# Fitting a minibinder to elongation factor Tu

A tyrosine, followed in its loop by a glycine and a methionine, marks one side of our site on bacterial elongation factor Tu. The site continues across strands that offer hydrophobic side chains, an asparagine and an aspartate.

Here is the target sequence: MSNLDFTIGCTVTFFSKKRTSLPNLNYGMYCPHFVIKGTEEYLSINFIDGEDVIFDKEIGANALPLYETVDYSALQAGTEFFIMEGGNVVGEGIVKEIFQHKPHEKK

And here is the starting minibinder, 69 residues long: QRSLRAVIRELLAQSDSEEEFERLVERYFRQRFGPAEAERQARAVMALYYVAVSRLGGEGFEAVKAALQ

A model of the two together, with the target as the first chain:
Amino acid sequence: MSNLDFTIGCTVTFFSKKRTSLPNLNYGMYCPHFVIKGTEEYLSINFIDGEDVIFDKEIGANALPLYETVDYSALQAGTEFFIMEGGNVVGEGIVKEIFQHKPHEKK
Amino acid sequence: QRSLRAVIRELLAQSDSEEEFERLVERYFRQRFGPAEAERQARAVMALYYVAVSRLGGEGFEAVKAALQ
């Protein structure tokens, strides 16, 4: 059991000038980093679903924290982030909602 | 490759409870990946299931199963 068991509901925009092909958000295989704007908080995440990506258009998506040992607590509704692939800023987004995975446990 | 939502739909159709669903999810990925990757993928599927539960007001397994048909 992990105290990082939550899903990050967000909206994201991918930049046409930074990728030649659209990422697929729905196969559990796309694991870029979020970097919180105004910080150096570099956070590995795993996209798990999303709307069909259209470059330069805001779409909804869901992502998971990738590692139990990393502190993801700064990701809250309203947090803005860059989406990074290595040193390449491929997009940006904003957290809309945090979903806790264990709705049946004590609050 | 299959989307995680396609996996959810298939395995919910085969399940009579949340506990059975979770077991089927774990088995599905263990048959296809090594242990670490299987665990990661199973967590992703269960996360999407819990997002669906939350969006349906916490109504649980039967409501999610019906909604994703």

All the structures and effects I describe are computed predictions, and real binding may differ.

The binder's N-terminus lay against that tyrosine, Y27, while its third helix ran from the target's G28 past I48 and L64 to F99 and H101. In each round, a script mutated the best design so far, which I'll call the baseline.

## Around the tyrosine loop

We began with Q1→M and L4→F. The binder's Q1 rested on target Y27, while its L4 made a backbone hydrogen bond with target N26 and nestled against Y27, G28 and I48. Introducing the pair lowered predicted affinity. Phenylalanine kept the leucine's contacts and methionine also reached target M29, but binder R40 and Q41 lost their hydrogen bonds to target N46 and G28, respectively. Perhaps the larger ring nudged helix 3 aside.

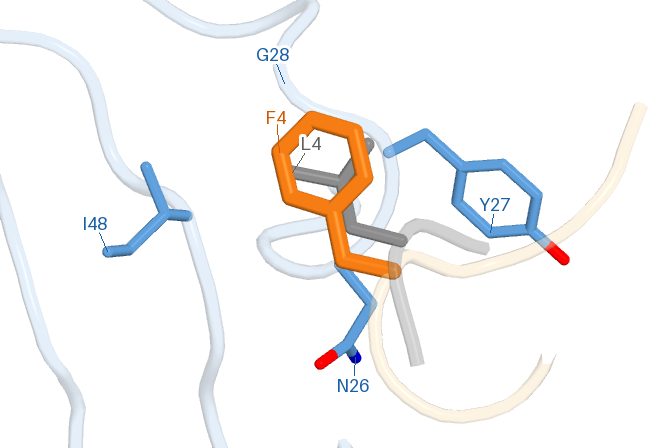
L4→F beside target N26, Y27, G28 and I48, with the old side chain gray, the new one orange and target residues blue. Throughout, dashed lines are the polar contacts of just the one model drawn; the text follows the consensus of the predictions, so the two can differ.

Round two brought E39→A and Q41→L in helix 3. E39 had no lasting target contact, and Q41 hydrogen-bonded to the backbone of target G28. Following these mutations, the complex showed improved binding in the model. L41 lay against target G28 and M29, and binder F33 joined it on M29. A small hydrophobic cluster may have outweighed the lost hydrogen bond, though E39→A could have contributed. Both mutations entered the baseline.

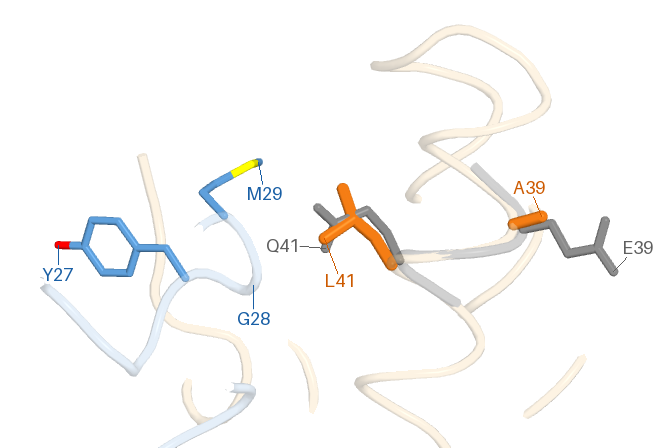
Q41→L and E39→A, with target Y27, G28 and M29.

## Along helix 3

Next came A47→F and Y50→N. A47 sat against target L64 and H101, and Y50 also leaned on H101. Carrying these mutations, the modelled complex appeared far less stable than the baseline. The binder could no longer be placed reliably, leaving no new contacts to read. Crowding at position 47 and the loss of ring packing at 50 are both plausible causes.

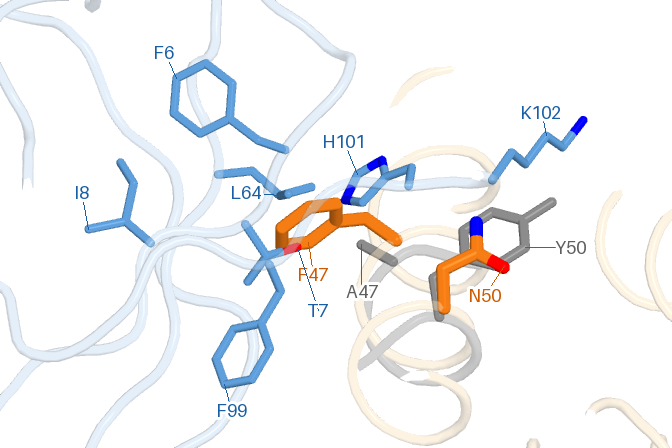
A47→F and Y50→N laid onto the earlier pose, near target T7, L64, F99 and H101.

Round four paired Y50→K with R55→P, replacing the ring on target H101 and an arginine that grazed target N62 and F99. This variant was predicted to bind much less strongly, and its position was uncertain. Lysine may be unwelcome near target K102, and proline, lacking a backbone NH, may have disrupted the helix.

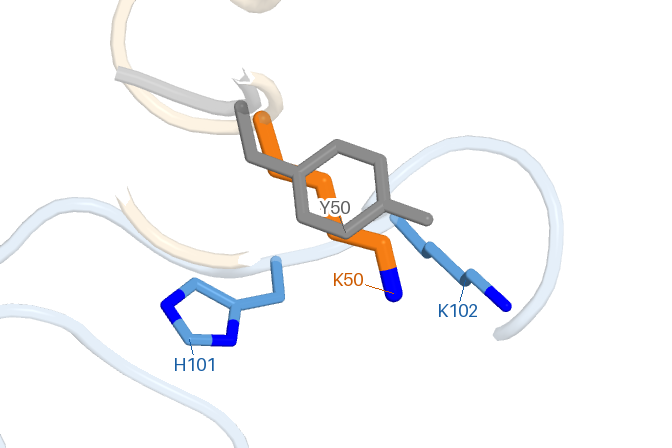
Y50→K superimposed on the earlier pose, beside target H101 and K102.

## Between the loop and the strands

Then we had R2→I and L41→V. R2 only brushed target Y27, whereas L41 covered target G28 and M29. Under these mutations, predicted binding was far worse. Isoleucine stayed as marginal as the arginine, and valine scarcely reached G28 and M29. Valine is shorter than leucine and less suited to a helix, which could explain the loss, although it was not tested alone.

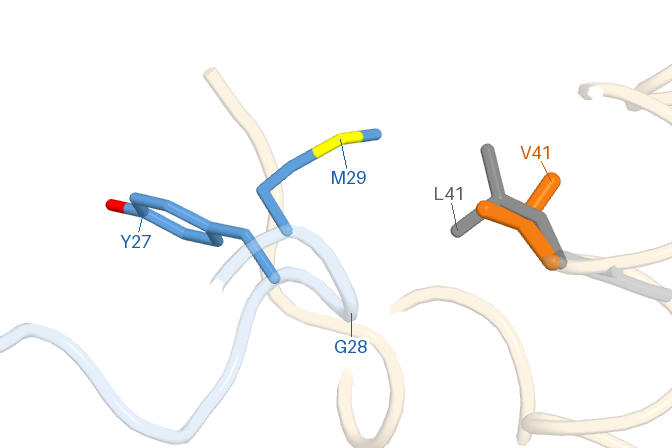
L41→V facing target Y27, G28 and M29.

Round six tried S3→A and L4→K. S3 touched target N26 and Y27, and binder L4 bridged that loop and target I48. Introducing them lowered the computed affinity. Alanine made no stable contact, and lysine offered only a hydrogen bond to the N26 backbone. Binder F33 left target M29, and binder R40 let go of target N46 and L66. A charged side chain probably fits poorly where leucine had been tucked in.

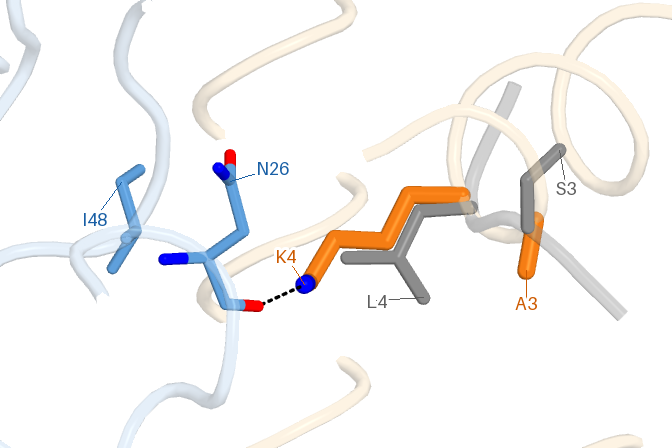
L4→K and S3→A near target N26 and I48, with the old binder laid onto the new pose.

In round seven, E37→L accompanied A47→F. E37 skimmed target M29, and A47 faced target L64 and H101. Following the change, the complex showed severely impaired binding in the prediction, with no dependable placement. Phenylalanine at 47 had now fared badly with different partners, suggesting too little room for a ring.

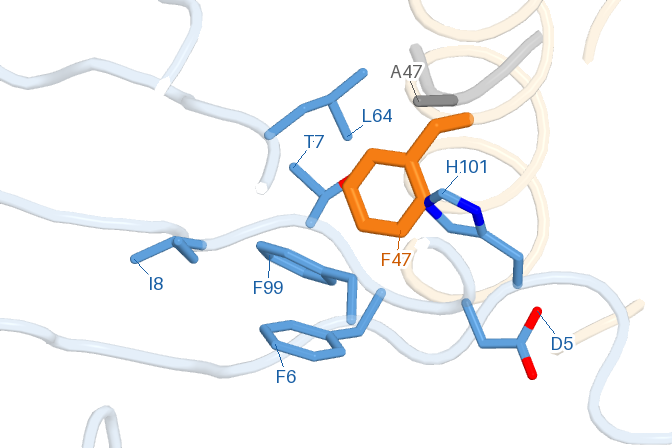
A47→F laid onto the earlier pose, among target F6, T7, L64 and H101.

Round eight combined L4→P with R40→M. Binder L4 held the target's loop and I48, while R40 hydrogen-bonded to target N46 and the G28 backbone and lay along L66. Carrying both, the predicted complex appeared much less stable than the baseline. Only faint contacts remained at either position, and binder S3 slipped off target N26. Proline cannot donate a backbone hydrogen bond and methionine lacks arginine's polar tip, so either could have been costly.

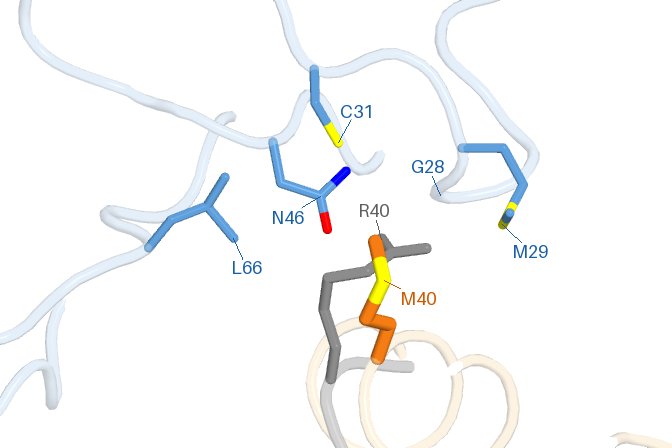
R40→M with target G28, M29, C31, N46 and L66.

Next were Q1→M and A44→Q, at residues resting on target Y27 and I48, respectively. The variant was expected to bind far less strongly. Yet methionine stayed on Y27, and glutamine gained hydrogen bonds to target G28 and N46 while touching I48 and L64. The cost may have fallen on its neighbours: binder L4, F33 and R40 lost their packing with target G28, M29 and L66, respectively. A larger residue can add contacts of its own while loosening those around it.

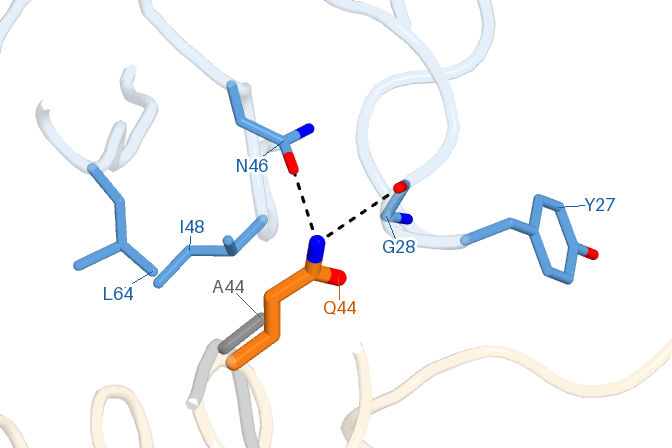
A44→Q amid target Y27, G28, N46, I48 and L64.

## Across the central strands

Round ten tested R43→F and L48→I. R43 lightly touched the target's L4, L64 and L66, and L48 sat on the target's I48 and D49. Under this pair, computed binding was essentially unaffected, and the baseline stayed. The new ring met target M1, L64 and H101, and isoleucine preserved the leucine's contacts, but binder R40 came off target L66. The gains and losses may have cancelled.

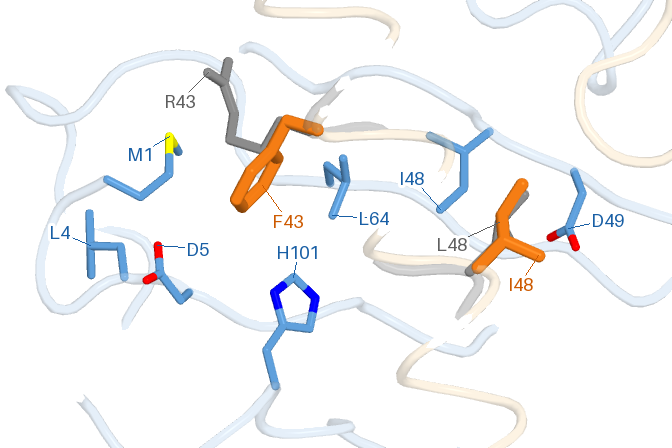
R43→F and L48→I, with the target's M1, L4, I48, D49, L64 and H101.

Then came S3→N, at a serine against target N26 and Y27, and A47→L, at the alanine against target L64 and H101. Introducing these sharply lowered predicted affinity, and no trustworthy arrangement emerged. Every enlargement of A47 had ended this way, which points to a tight space, although each came with another mutation.

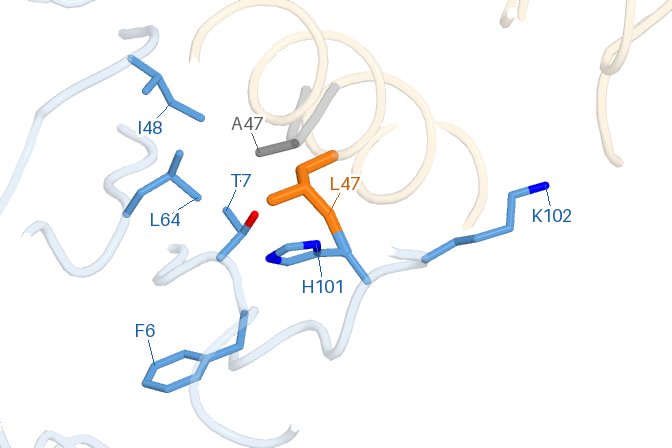
A47→L near target F6, T7, I48, L64 and H101.

## Behind the contact surface

Round twelve made I8→L in helix 1 and L24→R in helix 2. Neither original residue had a steady contact with the target. Following these mutations, the modelled complex showed improved binding, and both were carried forward. The new residues made no steady contact either, but binder R5 now packed against its salt-bridge partner, target D49. The helices may have settled differently, though the contacts do not really explain the gain.

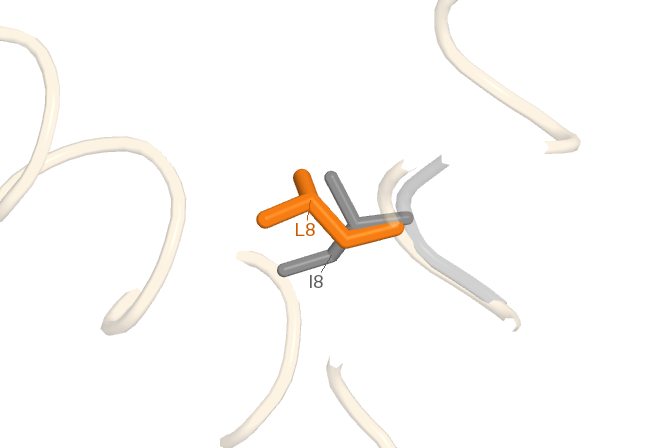
I8→L, with no target residue close enough to draw.

## Opposite the target's chain ends

Round thirteen turned to Y50→T and V51→H. In this baseline, Y50 lay against target H101 and K102, and V51 against target T7 and F99. Carrying the pair, the computed complex appeared far less stable, with no well-defined binding position. Threonine probably could not replace the broad ring, and histidine may have been too large or polar for the valine's place.

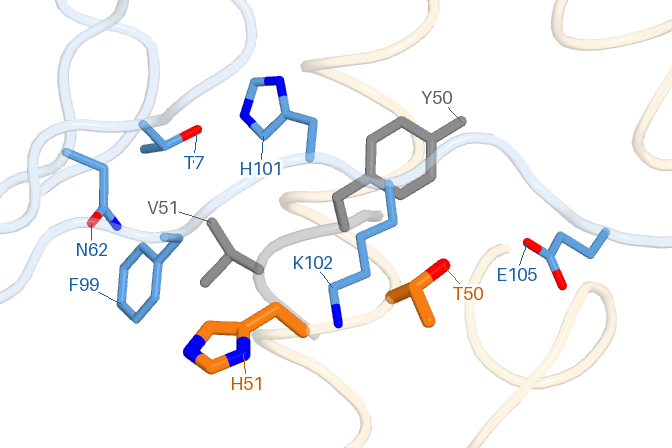
V51→H and Y50→T beside target T7, F99, H101 and K102.

Next we saw Q1→V and R43→I. Q1 touched target Y27, and R43 now hydrogen-bonded to the backbone of target L4 and P65 while resting on target L4 and L64. This variant was predicted to bind less strongly. Valine kept Y27, but isoleucine retained only packing with target L4, and binder R40 lost target L66. Since phenylalanine was tolerated at 43 on the earlier baseline, reach may matter as much as hydrogen bonding.

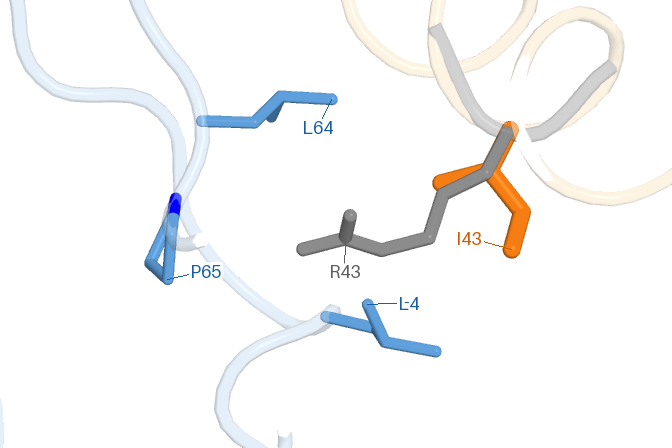
R43→I with the target's L4, L64 and P65.

Round fifteen used Y50→Q and R55→A, replacing the ring on target H101 and K102 and the arginine at the fringe of target N62 and F99. Under these mutations, modelled binding was much worse, and the binder's placement was unresolved. No proline was involved this time, which strengthens the suspicion that losing Y50 mattered.

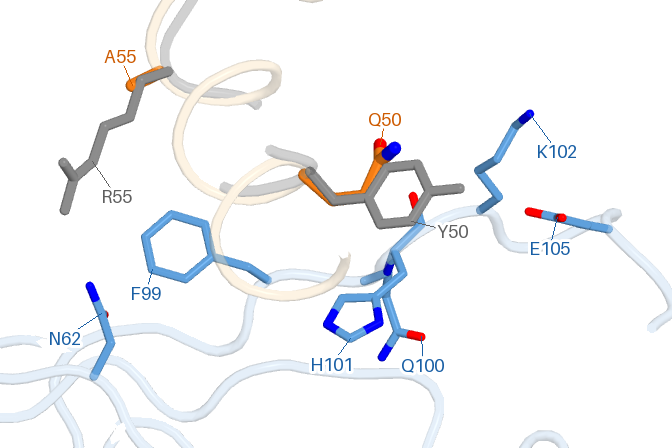
Y50→Q and R55→A laid onto the earlier pose, with target N62, F99, H101 and K102.

## The flanks of the site

Round sixteen joined L41→S with S54→W. L41 contacted target G28 and M29, and S54 touched target F99. Introducing both lowered the expected affinity. Tryptophan still met F99, but the serine at 41 made no lasting contact. Binder F33 lost target M29, and binder R40 lost its hydrogen bond to target N46. The cluster around M29 seems to have come apart, with the larger ring unable to compensate.

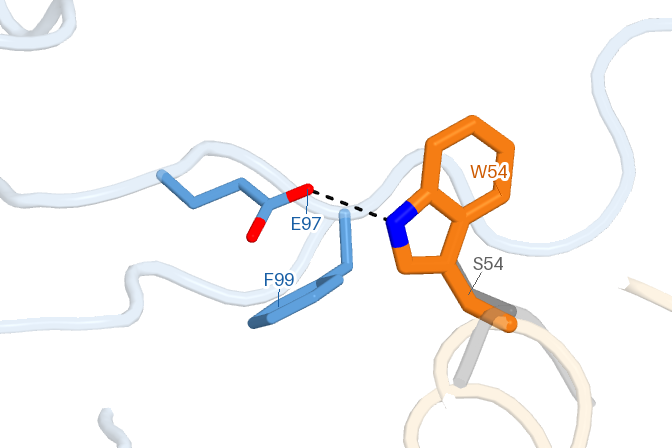
S54→W near target E97 and F99.

Round seventeen paired L4→A with R40→M. Binder L4 engaged target N26, Y27, G28 and I48, and R40 engaged target G28, N46 and L66. Following these mutations, predicted binding was greatly impaired. Alanine kept the backbone hydrogen bond to N26 but none of the packing, and methionine touched target M29 and N46 without hydrogen bonding. Binder R5 and F33 also lost their packing on target D49 and M29. The backbone bond was apparently not enough to offset the changed side chains.

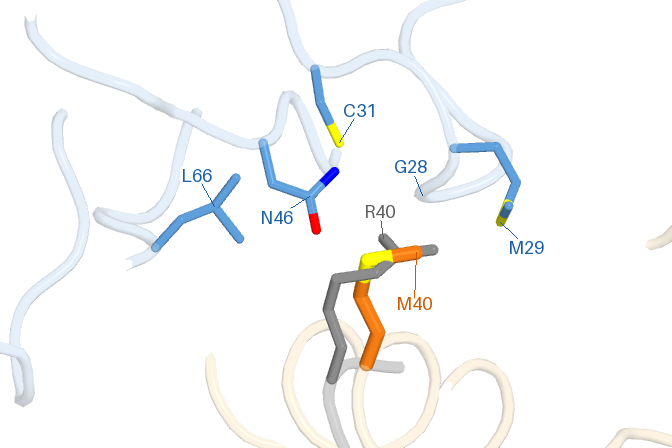
R40→M beside target G28, M29, C31, N46 and L66.

## The whole interface

The best design was the one from round twelve, carrying I8→L, L24→R, E39→A and Q41→L. It was predicted to bind far better than the start, with a confidently modelled interface.

Here is its sequence: QRSLRAVLRELLAQSDSEEEFERRVERYFRQRFGPAEAARLARAVMALYYVAVSRLGGEGFEAVKAALQ

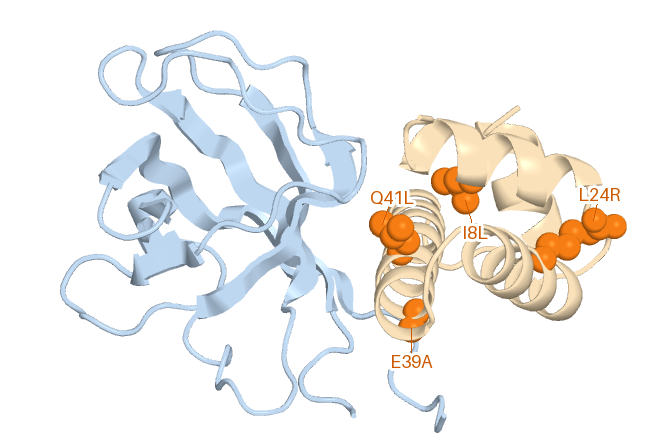
The final complex, with the target pale blue, the binder pale orange and side chains that differ from the start as orange spheres.

So what does this target want? The mutations came in pairs, so each preference is an inference. At the tyrosine loop, the predictions favor leucine at binder position 4, bonding to the backbone of target N26 and packing against Y27, G28 and I48. They favor another leucine at 41, sharing target M29 with binder F33, and arginine at 40 for hydrogen bonds to target G28 and N46.

Over the strands, they favor small alanines at binder positions 44 and 47, leucine or isoleucine at 48, and a far-reaching side chain at 43, with binder R5 pairing with target D49. Further along helix 3, they favor tyrosine at 50 against target H101 and K102, and a compact hydrophobic residue such as valine at 51 against target T7 and F99.

The predictions argue against enlarging binder residues 44 and 47, shortening 41, putting proline in the contacting helices, or giving up the leucine at 4, the hydrogen bonds at 40 or the ring at 50.